# Fitting a nanobody to the helical surface of an ArsR/SmtB regulator

A protein surface that mixes hydrocarbon side chains with hydroxyl, amide and charged groups poses two chemical problems at once. A binder must cover the nonpolar patches closely enough to exclude water, and it must avoid burying polar groups without a partner. Here such a surface was formed by the helices of an ArsR/SmtB family metalloregulator, a transcription factor from Ectobacillus ponti, and the binder was a nanobody (VHH).

Target sequence: MAISKERFEEVADQLRVLSHPTRLQIMSLLFQNEKMNVSTIHATLDIPQSTASQHISKLKSAGLVQGTRDGLEILYEVNKENVQELKQAIQKAS

Starting nanobody: QVQLVETGGGLVQPGGSLRLSCTASGFTFSLGADTWYRQAPGKQRELVAVIFEPLGYTNYTDSVRGRFTISRDNTKNMVYLQMNSLKPEDTAVYYCNVPGGDSWGQGTQVTVSS

Folding the sequences together gives this model.
Amino acid sequence: MAISKERFEEVADQLRVLSHPTRLQIMSLLFQNEKMNVSTIHATLDIPQSTASQHISKLKSAGLVQGTRDGLEILYEVNKENVQELKQAIQKAS
Amino acid sequence: QVQLVETGGGLVQPGGSLRLSCTASGFTFSLGADTWYRQAPGKQRELVAVIFEPLGYTNYTDSVRGRFTISRDNTKNMVYLQMNSLKPEDTAVYYCNVPGGDSWGQGTQVTVSS
């Protein structure tokens, strides 16, 4: 078992970030649609755009979501490698 | 348009068990967070359980933790809520919902009474 202190802290932060219904809704949309900008996310969830941006920022900071610039907008997607590692950590702790 | 159908409710004695089922038309549960809510008379709808299957993540409101289990059967496109050790305070109409869904089904009534 070679899980560093830094990895434990990262997993704890990711789980804390996922403990919010709106952030789970955003993750669900990004799994379903691959890439989305904030305008589409907030409109689909019927929440203020500033609210969507704040939650996306928290998901990005936790490494669960990544953004790629496409012209004047940013397209967000799931960080597949980090999410797969989190899934494995969740399975080991259960 | 997503249409949700909840089934499995009924009248049960305290300590009993029920299994609720949720089916959806026009939607596949496999890629998102699925939720169960409940609404008692005169109260606001409250979150009961969530499953986010891509991560194997589940969570519950404190009053049902350890008694209720949310699960999903991807082959049948169904979401379940197994309710054990039911108490009178669990009496409510239970609803399932999905991300981005602004439609609610009729719900299924659960009544726990001796």

Residues are numbered sequentially along each chain, without an antibody numbering scheme. All structures were computed, and every effect on binding was inferred from those models rather than measured.

In the starting model, the nanobody's CDR2 loop supplied most of the nonpolar contact. Its F52 lay against target L24, M27, S28 and F31, flanked by V50 on target L24 and P54 on target F31. Binder L55 reached target V83, L86 and K87, while binder Y57 rested on L24 and hydrogen-bonded to S19. In CDR1, the backbone of A33 formed a hydrogen bond to target S28, and in CDR3, P99 sat against target Q25 and S28.

Each variant carried one or two substitutions in the nanobody and was compared with the current lead, the best design up to that point.

## CDR1 and CDR3 along the target's central helix

The substitution L31→N in CDR1 improved predicted binding. The leucine had only grazed target S28, F31 and Q32, whereas the asparagine settled against the ring of target F31 and its backbone formed a hydrogen bond to target Q32. Elsewhere, binder Y57 lost its hydrogen bond to target S19. A polar residue probably suited this partly polar spot better than a leucine that buried little of its surface. The variant became the current lead.

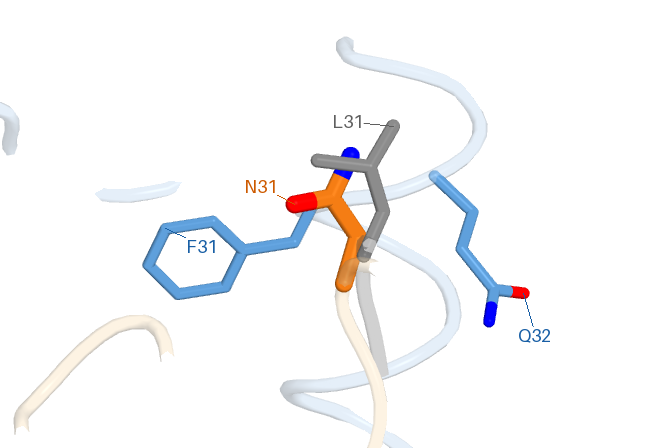
Binder L31→N beside target F31 and Q32, with the old side chain in gray, the new one in orange and the target's residues in blue. These views use one predicted model apiece and draw its polar contacts as dashes; the text follows the consensus of the predictions, so the two can differ.

With G100→S in CDR3, predicted binding was essentially unchanged. The glycine had brushed target Q25, and the serine made no consistent contact with the target. A hydroxyl group offers little without a partner, and G100 was retained.

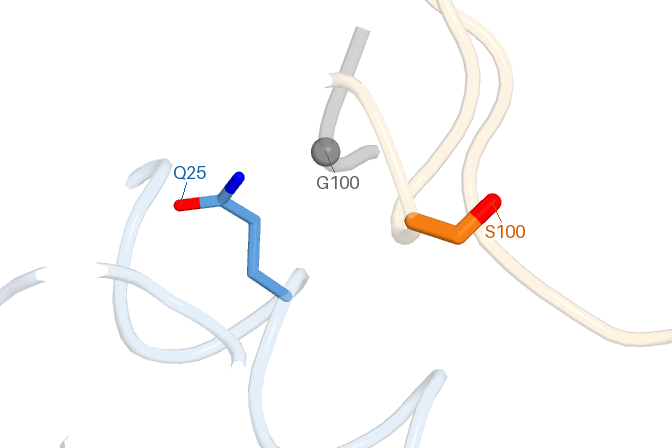
Binder G100→S near target Q25.

N31→S was also predicted to be neutral. Serine still lay against target F31, although the backbone hydrogen bond to target Q32 was absent. Neither that bond nor the asparagine amide therefore seemed essential, and either small polar residue could serve. The current lead kept N31.

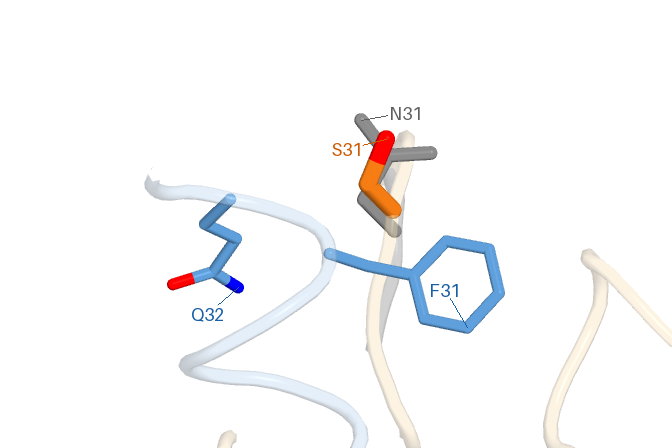
Binder N31→S beside target F31 and Q32.

P99→L in CDR3 was predicted to stabilize the complex. In the current lead the proline had rested on target S28, while the leucine instead contacted target P21, L24 and Q25. Proline's side chain is tied back to its own backbone, but leucine can extend outward, and it probably gained by covering the hydrocarbon of the target's proline and leucine. L99 was carried forward alongside N31.

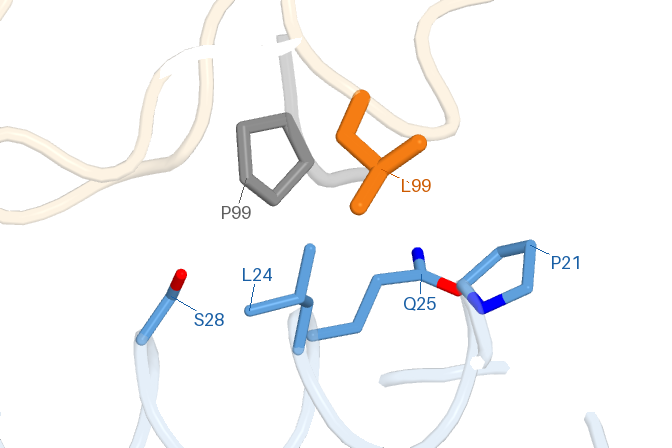
Binder P99→L with target P21, L24, Q25 and S28.

A variant combining N31→L and L99→R scored far below the current lead. Its position on the target could not be modelled reliably, so there were no new contacts to compare with those of N31 on target F31 and L99 on target P21, L24 and Q25. Leucine had already been the less favorable residue at position 31, and arginine would have brought a charge to a largely nonpolar patch. Both may have contributed, and neither was kept.

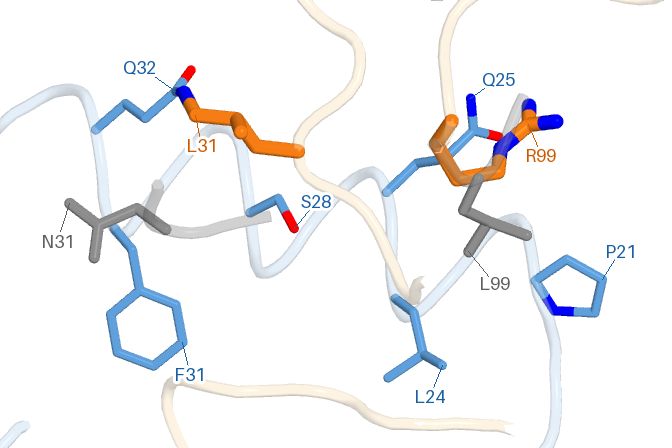
Binder N31→L and L99→R with target P21, L24, Q25, S28, F31 and Q32.

## The CDR2 tip and the neighboring loops

L55→Y, at the tip of CDR2, sharply reduced predicted binding. In the current lead the leucine had packed against target V83, but the tyrosine variant yielded no dependable binding geometry. Although this part of the target was hydrophobic, a broad, rigid ring ending in a hydroxyl may have been hard to accommodate there. L55 stayed.

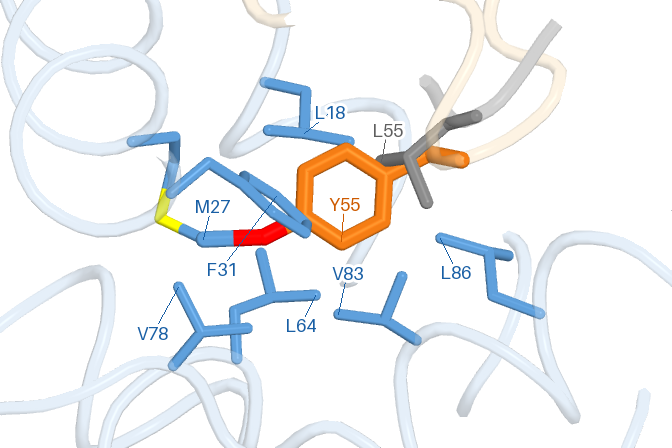
Binder L55→Y among target residues including M27, F31, V83 and L86.

Together, G32→H and L99→S were predicted to be strongly deleterious. The glycine in CDR1 had lightly touched target S28 and Q32, and the histidine only skimmed S28. Serine at position 99 formed a backbone hydrogen bond to target Q25 but gave up the leucine's packing on P21, L24 and Q25. Binder N31 also gained a backbone hydrogen bond to target S28. The new bonds apparently did not compensate for the lost nonpolar cover, although the histidine could have shared the blame. The pair was discarded.

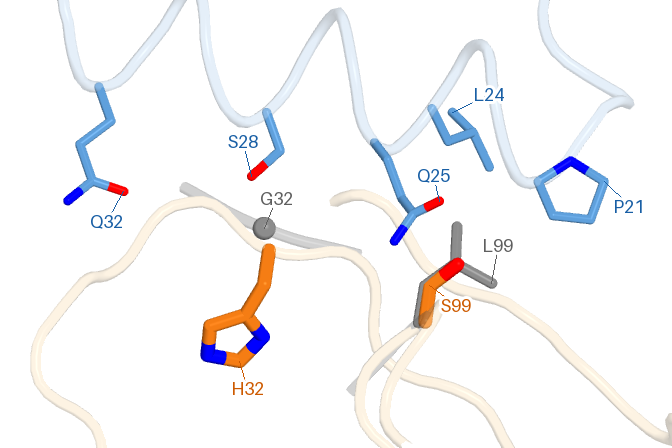
Binder G32→H and L99→S with target P21, L24, Q25, S28 and Q32.

The pair A33→Y in CDR1 and N59→G in CDR2 was predicted to destabilize the complex severely, and it was also dropped. The alanine had made slight contact with target L24 and S28, and the asparagine with target S19. The variant's placement was too uncertain to show what replaced these contacts. A tyrosine may have crowded the target helix where only a methyl group had stood, or the glycine may have loosened CDR2.

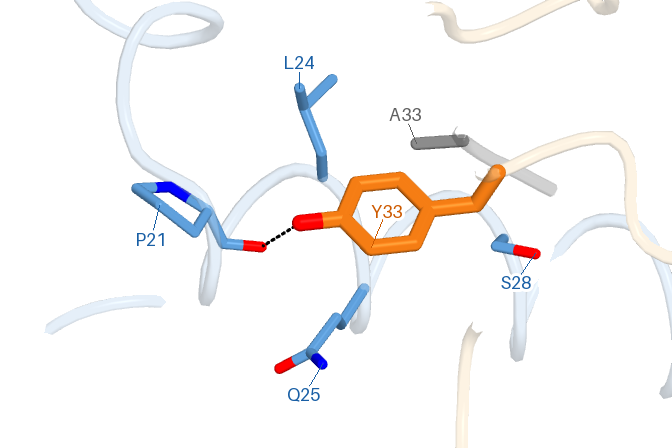
Binder A33→Y beside target P21, L24, Q25 and S28.

Predicted binding fell steeply with L55→M. Where leucine had contacted target V83, methionine gave no trustworthy model of the complex. The two residues are similar in size and both are nonpolar, so hydrophobicity alone was evidently insufficient. Methionine's longer, unbranched and more flexible chain may have fitted less well, though no contacts were available to confirm this. The current lead was unchanged.

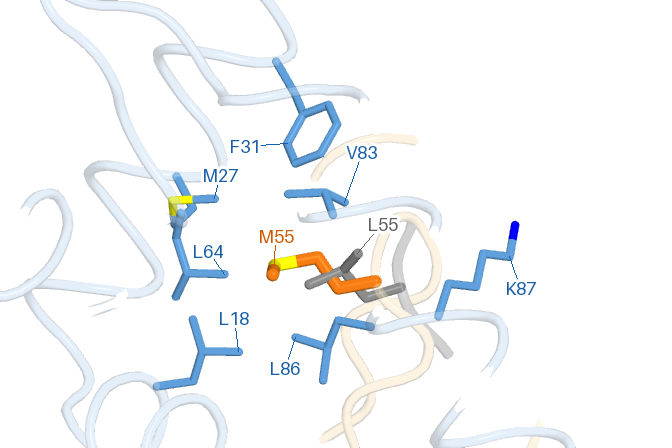
Binder L55→M among target residues including M27, F31, V83 and L86.

The variant with G32→T and L99→W scored far below the current lead and was not retained. It too lacked a reliable bound arrangement. Tryptophan may have been too bulky for the place leucine had occupied against target P21, L24 and Q25. However, threonine would also have restricted the CDR1 backbone near target S28 and Q32, and the two effects could not be separated.

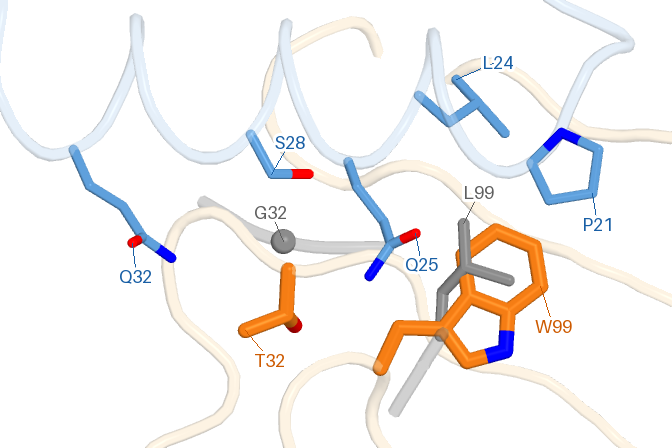
Binder G32→T and L99→W, laid onto the earlier design's pose, with target P21, L24, Q25, S28 and Q32.

G32→Y together with L55→V was predicted to be beneficial. The tyrosine packed against target Q32, which the glycine had hardly reached. The valine kept the leucine's contact with target V83 and added target F31. Elsewhere, binder N31 gained a backbone hydrogen bond to target S28, and binder E53 formed both a salt bridge and a backbone hydrogen bond with target K87, while binder Y57 lost its contact with target L15.

The shorter valine may have let CDR2 seat more closely, and the tyrosine ring offered a flat surface for the glutamine. Neither substitution was tested alone, so the gain belonged to the pair, and both entered the current lead.

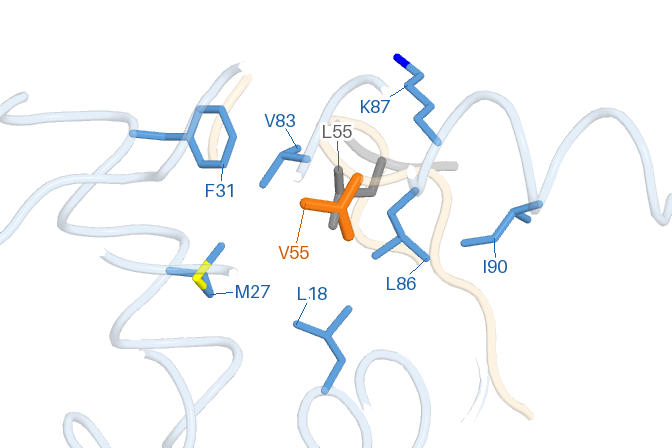
Binder L55→V among target residues including F31, V83, L86 and K87.

Predicted binding improved again with V55→I and D102→K. Isoleucine preserved the valine's contacts with target F31 and V83 and extended to target L86. Binder Y57 regained target L15 and left S19, and binder E53 lost both interactions with target K87, suggesting that the salt bridge was dispensable. Position 102 in CDR3 had no persistent target contact as either aspartate or lysine.

Isoleucine branches next to the backbone, as valine does, and its extra carbon plausibly filled more of the hydrophobic patch. An indirect effect of the charge reversal at position 102 could not be excluded. Both substitutions were carried forward.

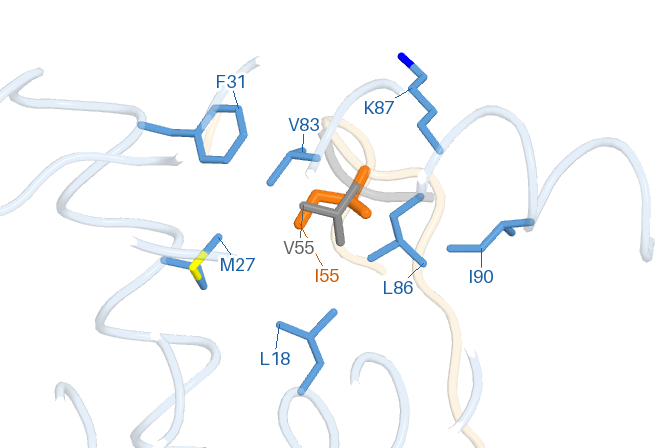
Binder V55→I among target residues including F31, V83, L86 and K87.

## The contacts around target F31

F52→Y greatly reduced predicted binding. The phenylalanine had sat at the center of the interface against target L24, M27, S28 and F31, and with tyrosine the nanobody could no longer be placed with confidence. The only chemical difference was a hydroxyl group, which probably lacked either room or a hydrogen-bonding partner in these mostly nonpolar surroundings. F52 was kept.

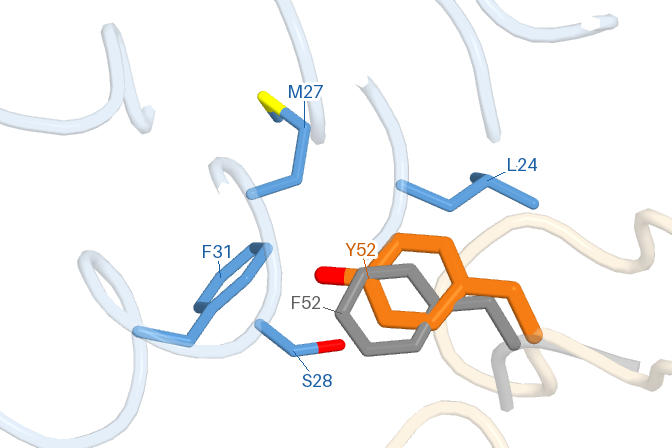
Binder F52→Y with target L24, M27, S28 and F31.

Combining E53→Q with I55→Y was predicted to be highly deleterious, and no dependable complex emerged. The glutamate had been only marginally in contact with target K87, whereas the isoleucine had packed against target F31, V83 and L86. Tyrosine was the likelier cause, since it had already been unfavorable on its own at position 55, but the effect of the glutamine remained unknown. Neither was adopted.

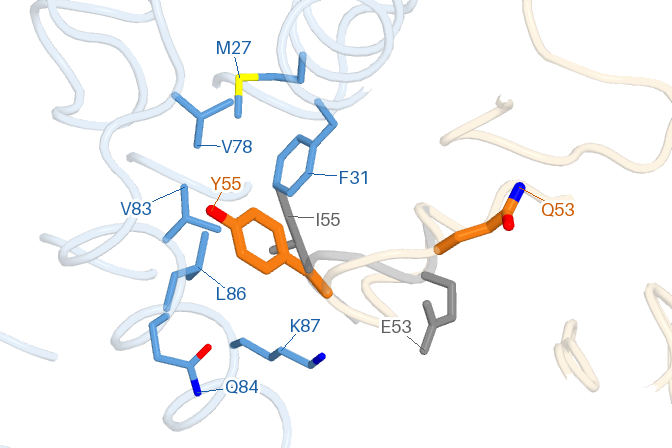
Binder E53→Q and I55→Y, laid onto the earlier design's pose, with target residues including F31, V83, L86 and K87.

The I55→F variant scored far below the current lead. Phenylalanine still contacted target F31 and V83, and it reached L18 and K87, but it lost the isoleucine's contact with L86. Touching more of the target was thus no guarantee of a better fit. Because this ring had no hydroxyl, the result suggested that bulk and shape had also counted against tyrosine. I55 remained.

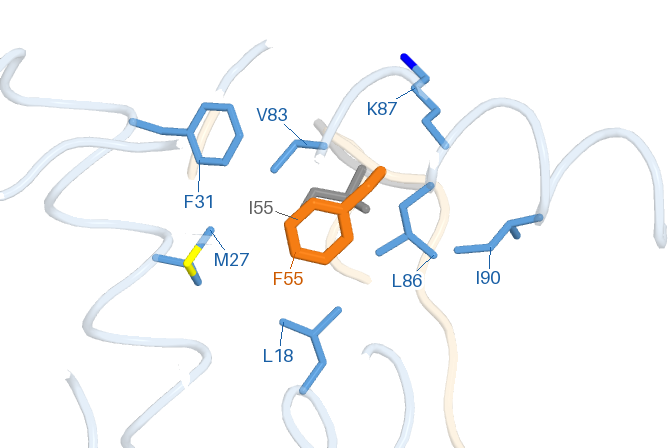
Binder I55→F among target residues including L18, F31, V83, L86 and K87.

N31→F with G56→A was predicted to destabilize the complex markedly. Binder N31 had packed on target F31, hydrogen-bonded to that residue's backbone, and used its own backbone to bond to target S28. The phenylalanine that replaced it held no lasting contact with the target. In CDR2, the alanine lost the glycine's slight contact with target I90, and neighboring Y57 lost target L15. The result fitted a preference for small polar residues at position 31, although the added methyl group at position 56 may also have disturbed the CDR2 turn. Both substitutions were rejected.

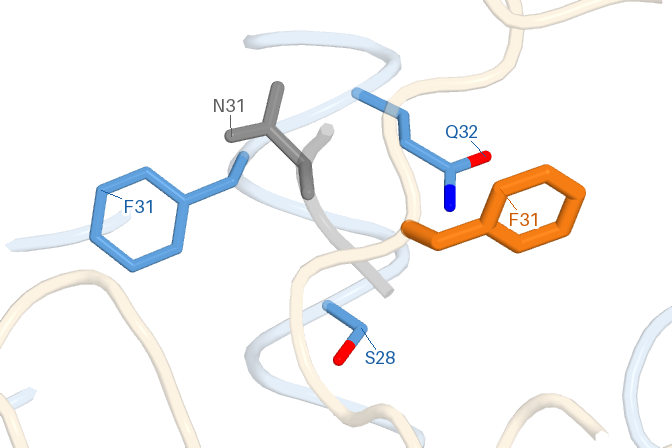
Binder N31→F beside target S28, F31 and Q32.

## What this target asks of a binder

The best design overall was the variant that introduced I55 and K102. It differed from the start by L31→N, G32→Y, L55→I, P99→L and D102→K. Its interface was modelled with confidence, and its predicted binding was far above that of the starting nanobody.

Final nanobody: QVQLVETGGGLVQPGGSLRLSCTASGFTFSNYADTWYRQAPGKQRELVAVIFEPIGYTNYTDSVRGRFTISRDNTKNMVYLQMNSLKPEDTAVYYCNVLGGKSWGQGTQVTVSS

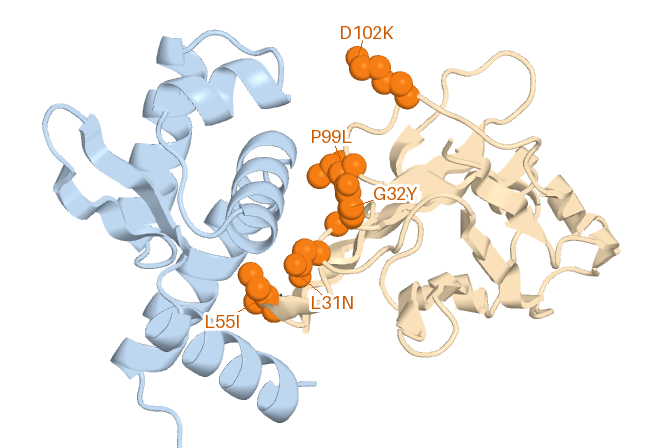
The whole final complex, with the target in pale blue, the nanobody in pale orange and the side chains that differ from the start as orange spheres.

The predictions favored a nonpolar core of closely fitted side chains. Binder position 52 called for phenylalanine against target L24, M27, S28 and F31. Position 55 suited a compact, branched aliphatic residue, with isoleucine covering target F31, V83 and L86 in the best design. Position 99 favored leucine against target P21, L24 and Q25. Supporting contacts came from binder A33 on target L24, P54 on target F31, and Y57 on target L15, L18 and L24.

Beside this core, the models favored a small polar residue at binder position 31 and accepted tyrosine at position 32 against target Q32. Binder positions 100 and 102 offered little direct contact.

The clearest things to avoid were a hydroxyl on the ring at position 52 and aromatic residues or methionine at position 55. Large hydrophobic residues at position 31 also looked unfavorable. Arginine, serine or tryptophan at position 99 and tyrosine at position 33 were suspect, although each was tested only alongside another substitution. Overall, the predictions favored matching the shape of the target's hydrophobic patches over adding bulk or extra hydrogen bonds.